An arginine on a loop of our target, a TfoX/Sxy family protein from Microbulbifer, offers a binder several things at once: a positive charge, hydrogen bond donors and a long stem to lie against. Our binder is an antibody Fv, with each chain numbered sequentially. All structures and binding effects here are computed, not measured, and may be mistaken.

The target sequence: MSSEEELLSRVRKAFSQVPNVTERRMFGSMGFLVNGNLCIGCRPERIMCRIDPELHDKAIAQNGCRTVVMRGHEYRGWVYVDADSVRTQHSLKRWIDQALSYVESLPPKER

The starting antibody: VH: EVQLVESGGGLVQPGGSLRLSCAASGFTIDDVIVSWVRQAPGKGLEWVASISLYIDITDYADSVKGRFTISADTSKNTAYLQMNSLRAEDTAVYYCARETYPKSALDLWGQGTLVTVSS VL: DIQMTQSPSSLSASVGDRVTITCRASQDVRYYLAWYQQKPGKAPKLLIYSATTLRSGVPSRFSGSGSGTDFTLTISSLQPEDFATYYCQQSKSRTLTFGQGTKVEIK

Folding the sequences together gives this model.
Amino acid sequence: MSSEEELLSRVRKAFSQVPNVTERRMFGSMGFLVNGNLCIGCRPERIMCRIDPELHDKAIAQNGCRTVVMRGHEYRGWVYVDADSVRTQHSLKRWIDQALSYVESLPPKER
Amino acid sequence: EVQLVESGGGLVQPGGSLRLSCAASGFTIDDVIVSWVRQAPGKGLEWVASISLYIDITDYADSVKGRFTISADTSKNTAYLQMNSLRAEDTAVYYCARETYPKSALDLWGQGTLVTVSS
Amino acid sequence: DIQMTQSPSSLSASVGDRVTITCRASQDVRYYLAWYQQKPGKAPKLLIYSATTLRSGVPSRFSGSGSGTDFTLTISSLQPEDFATYYCQQSKSRTLTFGQGTKVEIK
Repeated sequence: MSSEEELLSRVRKAFSQVPNVTERRMFGSMGFLVNGNLCIGCRPERIMCRIDPELHDKAIAQNGCRTVVMRGHEYRGWVYVDADSVRTQHSLKRWIDQALSYVESLPPKER
Repeated sequence: EVQLVESGGGLVQPGGSLRLSCAASGFTIDDVIVSWVRQAPGKGLEWVASISLYIDITDYADSVKGRFTISADTSKNTAYLQMNSLRAEDTAVYYCARETYPKSALDLWGQGTLVTVSS
Repeated sequence: DIQMTQSPSSLSASVGDRVTITCRASQDVRYYLAWYQQKPGKAPKLLIYSATTLRSGVPSRFSGSGSGTDFTLTISSLQPEDFATYYCQQSKSRTLTFGQGTKVEIK
């Protein structure tokens, strides 16, 4: 454990200065909710980011970023980012900040 | 035991409102898609609305858009269907059902609650 | 919306018969197709998901086949308890749609 930093602990660090964040286990992932809206879903191998749908095509043009697909349906504004594409804390925070920028603009949700 | 239980059905006049509840036990609704499916007397199954709490998305059939609202309260493990501007053609047994992610099929159904819209 | 058309609308068969019900989608739904059984006064029950996968606890006389637009539910040896209405349903799109149903009557 001390020789490896888990992706989850790195995501927690990135949220440490963000107000109104709650963690919730969801669908085998650790969910990070901002004002009750899911912002990041974290598994060891990737994060799921909720981003501005207008920026979706730009996001998936980057290596290791792909559209979330469920039942063969693509969900615009939702992307997976592979852990291998965010090896540095800087690169991880860039993705998290993009998601935060969008999610903070949403109406608060009670959960 | 894993189950869904609907409640809130009844008799209502055209133009009226009802709220249906779908209480889940034995699993959390955060991890599934909850759908409402209705069946008019002697007719087939018609999907009405779905909510995915995992990706925070709702979907509606064209016949109910603007009149019905699906929602959930995760602290009560319960989904809701708010039905406004009810019409005679909304008369049906309303089922709630869950869809789990790899199956993409409605693998658990409640027993249904009857909504009758009549003058 | 993706339209689902079942054939036939109803059928009568004897115990032991092989029964085949077809379902056609108006667009490609890949394998996102389920079959349900509904008995009078009861909620529907999932039989088959992903076009061909039999749900645990469903008798092996039930099977599903097909992909894309053409799907078939088969009951290899009809039993008295199989009197019911059967529905197909696609989940490829966000707007779910069911076939109109096939009523199976036992002679």

Antibody residues are marked VH or VL; all others belong to the target. That arginine is Arg71, initially met by VH Glu99, VH Ser104 and VL Tyr32. Nearby, the VH loop CDR-H2 covers a hydrophobic patch of Met26, Phe27, Met48, Met70, Tyr75 and Trp78, with more basic residues around it. Each design is built on the best so far, which we call the reference.

If we make VH Asp56Phe/VL Lys92Tyr/VL Leu96Met, do we lose affinity? Yes, predicted affinity falls. In the reference, VH Asp56 forms salt bridges with Arg50, Lys109 and Arg111, which phenylalanine cannot do. VL Lys92 rests on Gly72, and VL Leu96 grazes Arg71. Losing the acid is a plausible cause, but the edits come together and the design has no reliable pose to inspect.

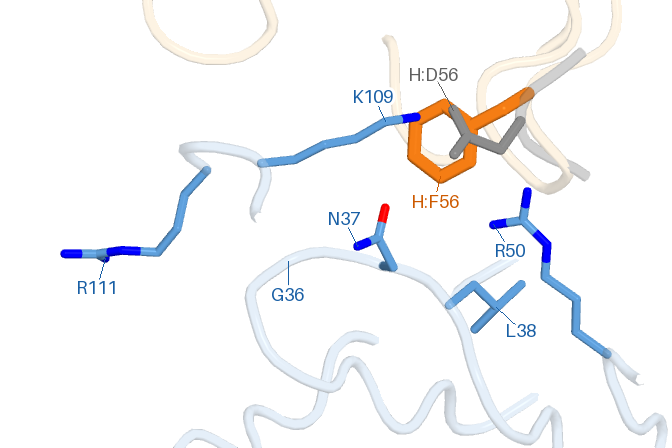
VH Asp56Phe near Arg50, Lys109 and Arg111, with the old side chain gray, the new one orange and target residues blue. Dashes in these pictures mark polar contacts in a single prediction; the text goes by what most predictions agree on, which may be fewer bonds.

What effect does VH Asp31Arg/VH Tyr54Trp/VL Leu96Ile have on affinity? Computed affinity decreases sharply. VH Asp31 had been hydrogen bonding to the Phe27 backbone, and VH Tyr54 lay against Met26, Phe27, Met48 and Met70. Arginine brings positive charge to a basic surface, and tryptophan may be too bulky, though without a trustworthy pose both are guesses.

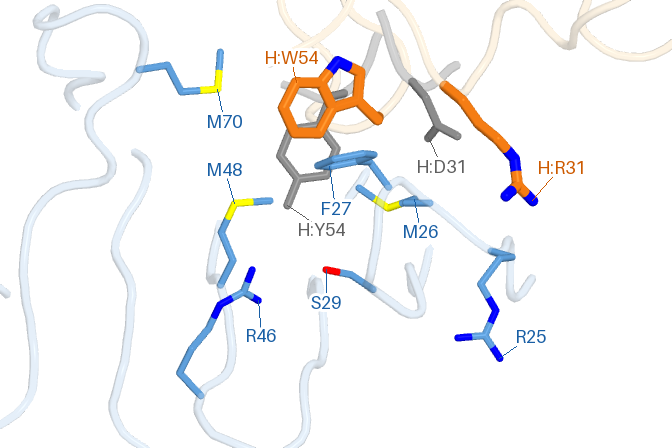
VH Tyr54Trp and VH Asp31Arg with Met26, Phe27, Met48 and Met70.

How does predicted affinity change with VH Asp30Asn/VH Ile33Lys/VL Tyr32His? It falls a long way. The edits remove the charge that pairs VH Asp30 with Arg24, put a lysine near Arg71, and shrink the VL Tyr32 ring that lies on Arg71 and hydrogen bonds to the Gly72 backbone. Any of these could hurt, and the new placement is too uncertain to tell.

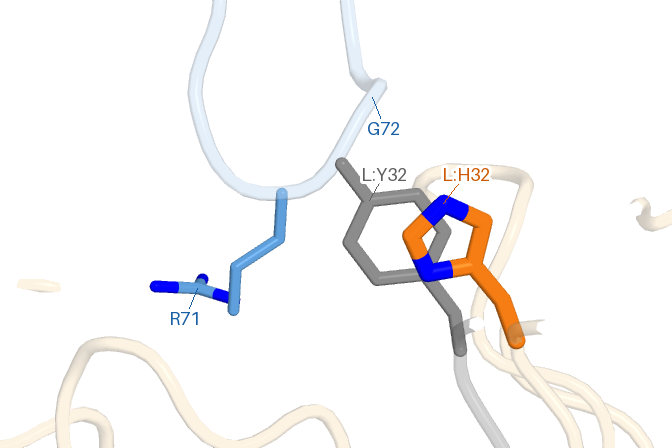
VL Tyr32His beside Arg71 and Gly72.

Is VL Ser93Gly predicted to strengthen or weaken binding? It is predicted to strengthen it greatly, and this design becomes the reference. The serine, in CDR-L3, hardly reaches Arg71. Glycine hydrogen bonds to it through its own backbone, including a link to the arginine's backbone, and the VL Ser91 backbone joins in. Removing the side chain probably lets the loop approach more closely or bend in a way other residues resist.

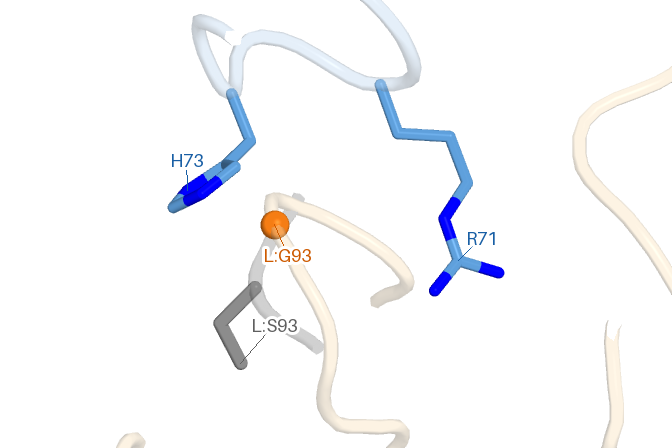
VL Ser93Gly near Arg71 and His73, with the old binder laid onto the new pose.

VH Ile55Lys: keep or toss? Toss; modelled binding is much worse, and no dependable pose emerges. The isoleucine had nestled against Met70, Tyr75 and Trp78. Lysine would likely have to bury its charge in that oily patch, near a rim that is already positive.

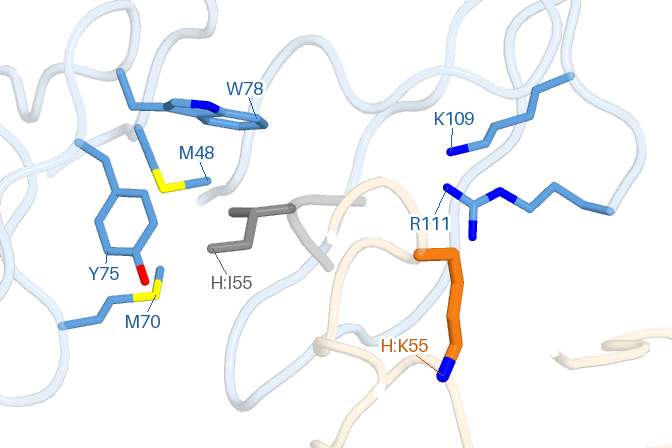
VH Ile55Lys among Met48, Met70, Tyr75 and Trp78, with the variant laid onto the earlier pose.

If we make VH Leu53Trp/VH Tyr101Phe/VL Tyr32Gln, do we lose affinity? Yes, the predicted loss is large. VH Leu53 only brushes Met26 and Arg111, whereas VH Tyr101 rests on Phe27, Gly28 and Arg43, and VL Tyr32 covers Arg71 and Gly72. The edits add bulk, remove a hydroxyl and remove a ring, respectively. With the pose unresolved, we cannot assign blame.

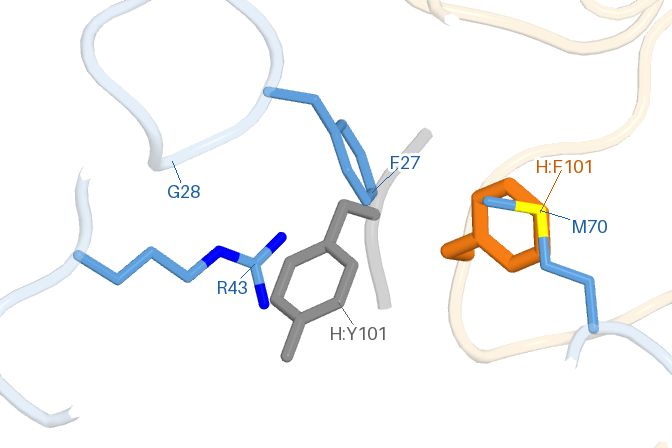
VH Tyr101Phe beside Phe27, Gly28 and Arg43.

What does VH Ser52Phe/VH Tyr101Glu/VL Leu96Phe do to affinity? Computed affinity increases, so all three edits enter the reference. VH Ser52 had no lasting contact, but phenylalanine reaches Phe27 and Met70. VH Glu101, in CDR-H3, still touches Phe27 and now forms a salt bridge with Arg43. VL Phe96 lies against Arg71, which leucine only skimmed. Each change makes chemical sense, though none is tested alone. The gain comes despite VH Ile55 leaving Met70 and VH Asp56 leaving Arg50.

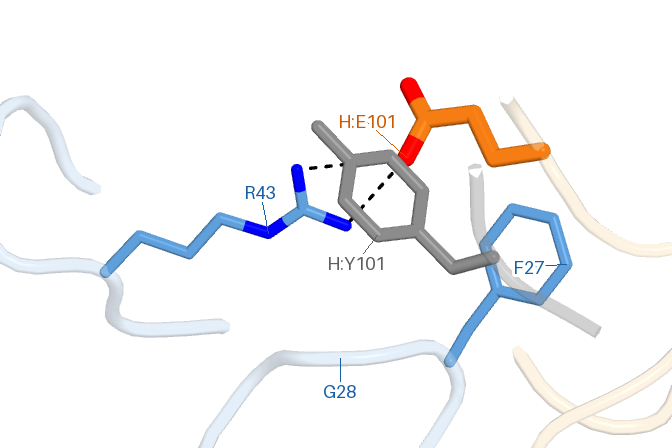
VH Tyr101Glu with Phe27, Gly28 and Arg43.

What happens to predicted affinity with VH Phe52Ile/VH Tyr54Phe/VL Ser91Ala? It drops steeply. VH Ile52 loses Phe27 and only grazes Met70 and Tyr75. VH Phe54 stays in the hydrophobic patch but gives up the tyrosine's hydrogen bond to Ser29 and its contact with Leu38. VL Ala91 keeps the backbone hydrogen bond to Arg71 without fitting as snugly. The cost may be shared among all three.

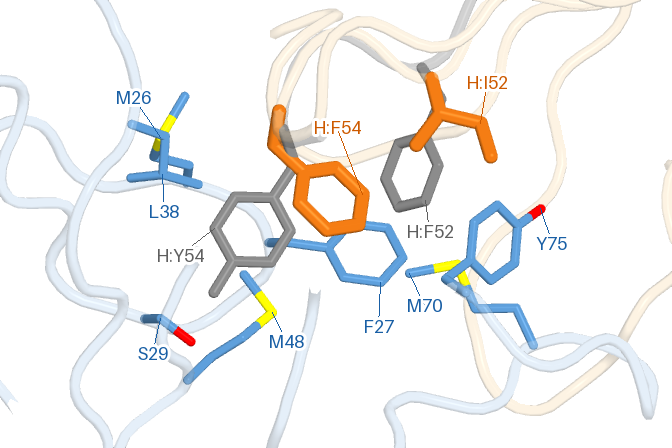
VH Tyr54Phe and VH Phe52Ile near Phe27, Ser29, Leu38 and Met70.

Is VH Tyr54Phe alone predicted to strengthen or weaken binding? To weaken it, though less than the previous combination did. The ring still contacts Met26, Phe27, Ser29, Leu38 and Met48, but the hydrogen bond to Ser29 disappears. That suggests the hydroxyl earns its place even in mostly hydrophobic surroundings.

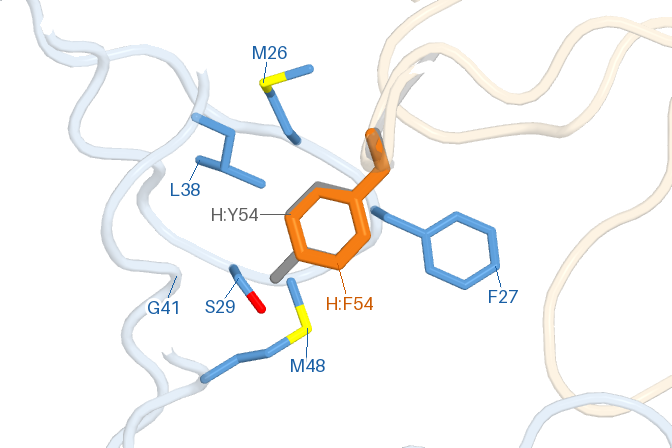
VH Tyr54Phe among Met26, Phe27, Ser29, Leu38 and Met48.

VL Gly93Ala: keep or toss? Toss; expected binding worsens dramatically. One added methyl group costs this position its backbone hydrogen bonds to Arg71. The neighbors suffer too: VL Ser91 no longer presses against the arginine, and VL Arg94 loses its own backbone bond to it. The loop appears to have no room for a side chain here.

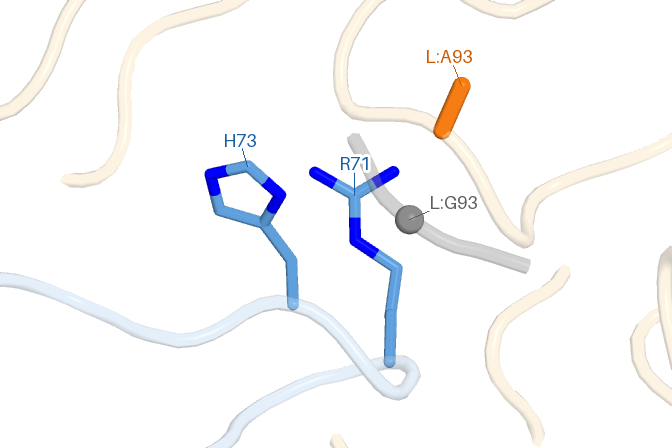
VL Gly93Ala next to Arg71 and His73.

If we make VH Asp31Val, do we lose affinity? Yes, predicted affinity falls heavily. The aspartate, in CDR-H1, hydrogen bonds to the Phe27 backbone. Valine's side chain cannot, and it makes only glancing contact with Arg24 and Phe27. CDR-L3 also loosens its hold on Arg71, so this polar anchor may help position the whole Fv.

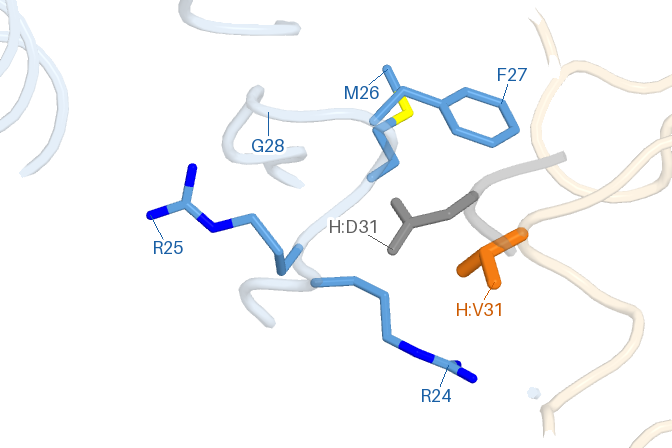
VH Asp31Val near Arg24, Phe27 and Gly28.

What is the effect of VL Gly93Ser, which restores the original residue? Computed affinity decreases greatly. Serine again hardly meets Arg71, glycine's backbone bonds vanish, and VL Ser91 loses its close fit. A small polar side chain fails much as a small nonpolar one does, pointing to glycine's size or flexibility as the advantage.

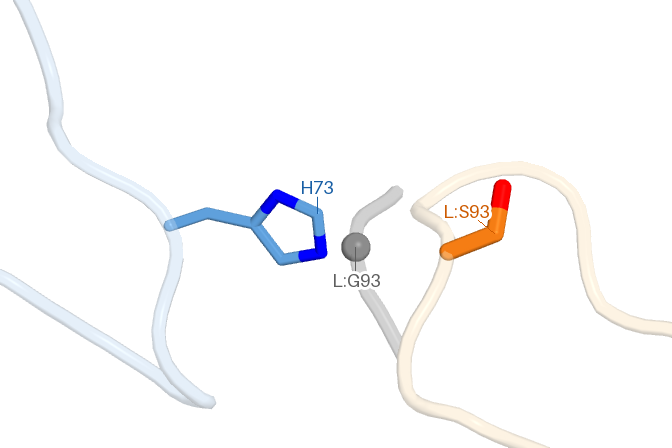
VL Gly93Ser near His73, with the old binder laid onto the new pose.

How does predicted affinity respond to VH Ile55Leu/VH Ile57Val/VL Lys92Tyr? It rises, and we carry all three edits forward. VH Leu55 keeps Met48, Tyr75 and Trp78 and adds Met70, while the smaller VH Val57 still touches Tyr75. VL Tyr92 settles on Gly72, whereas the lysine had by now only a faint contact with Arg71. VH Asp56 also regains its salt bridge with Arg50. Better packing and less positive charge may both help. VL Lys92Tyr was also in our first design, so a losing combination need not condemn every member.

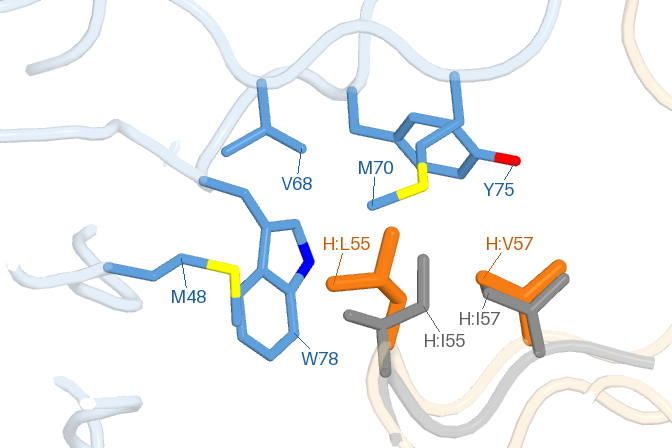
VH Ile55Leu and VH Ile57Val against Met48, Met70, Tyr75 and Trp78.

On this new reference, is VL Gly93Ala predicted to strengthen or weaken binding? To weaken it, again by a lot. The backbone bonds from VL positions 93 and 94 to Arg71 disappear, and VL Ser91 and VH Glu99 stop packing against it. VL Tyr92 gains a backbone hydrogen bond to His73, which apparently cannot compensate.

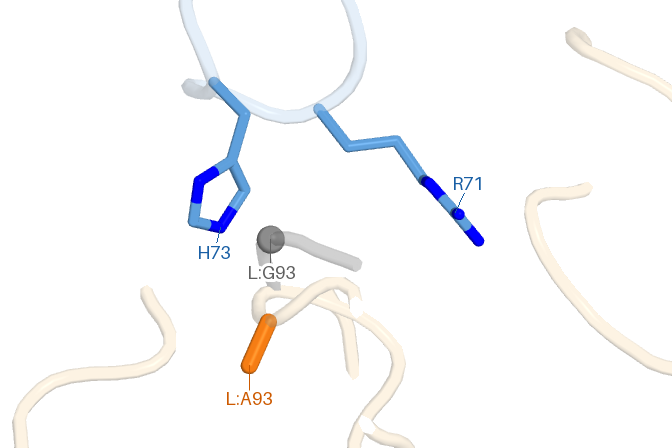
VL Gly93Ala in the updated reference, with Arg71 and His73.

VH Ile33Lys/VH Tyr54Phe/VL Tyr32Leu: keep or toss? Toss; modelled binding worsens. VH Ile33 had only brushed Phe27, and the lysine places a positive charge close to Arg71, where repulsion is likely. VH Phe54 picks up Met70 but again lacks the hydrogen bond to Ser29. VL Leu32 preserves contact with Arg71. Of these edits, only VH Tyr54Phe has been shown to cost something alone.

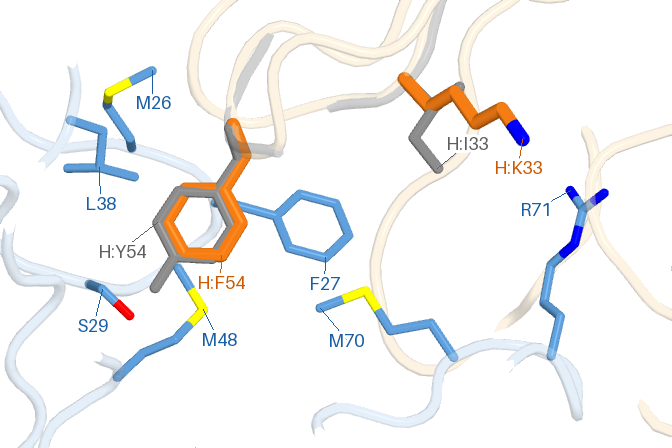
VH Tyr54Phe and VH Ile33Lys with Phe27, Ser29, Met70 and Arg71.

The best design overall combines VH Ser52Phe/Ile55Leu/Ile57Val/Tyr101Glu with VL Lys92Tyr/Ser93Gly/Leu96Phe. It is predicted to bind far better than the starting antibody, with a confidently modelled interface.

Its sequence: VH: EVQLVESGGGLVQPGGSLRLSCAASGFTIDDVIVSWVRQAPGKGLEWVASIFLYLDVTDYADSVKGRFTISADTSKNTAYLQMNSLRAEDTAVYYCARETEPKSALDLWGQGTLVTVSS VL: DIQMTQSPSSLSASVGDRVTITCRASQDVRYYLAWYQQKPGKAPKLLIYSATTLRSGVPSRFSGSGSGTDFTLTISSLQPEDFATYYCQQSYGRTFTFGQGTKVEIK

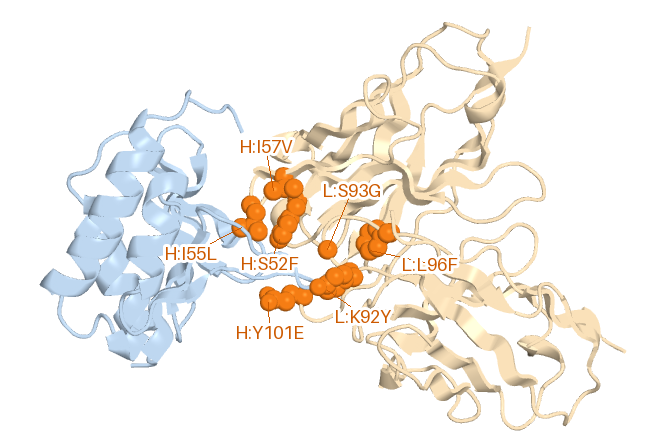
The final complex, with the target pale blue, the binder pale orange and side chains that differ from the start as orange spheres.

What does this target want? The predictions favor a close wrap around Arg71, with glycine at VL 93 so that the CDR-L3 backbone can hydrogen bond to it. In the best design, VH Glu99 pairs with its charge and VL Tyr32 and VL Phe96 lie against it. On the hydrophobic patch, the predictions favor tyrosine at VH 54, whose hydroxyl reaches Ser29, and a branched nonpolar residue at VH 55. Phenylalanine at VH 52 also fits, though its evidence comes from combined edits.

Around the edges, the predictions favor acids: VH Asp31 at the Phe27 backbone and, with less direct evidence, VH Asp30 at Arg24, VH Asp56 at Arg50 and Lys109, and VH Glu101 at Arg43. They argue against even a small side chain at VL 93, trading away the hydrogen bonds at VH 31 and VH 54, and adding positive charge in the hydrophobic patch or, more tentatively, beside the target's arginines.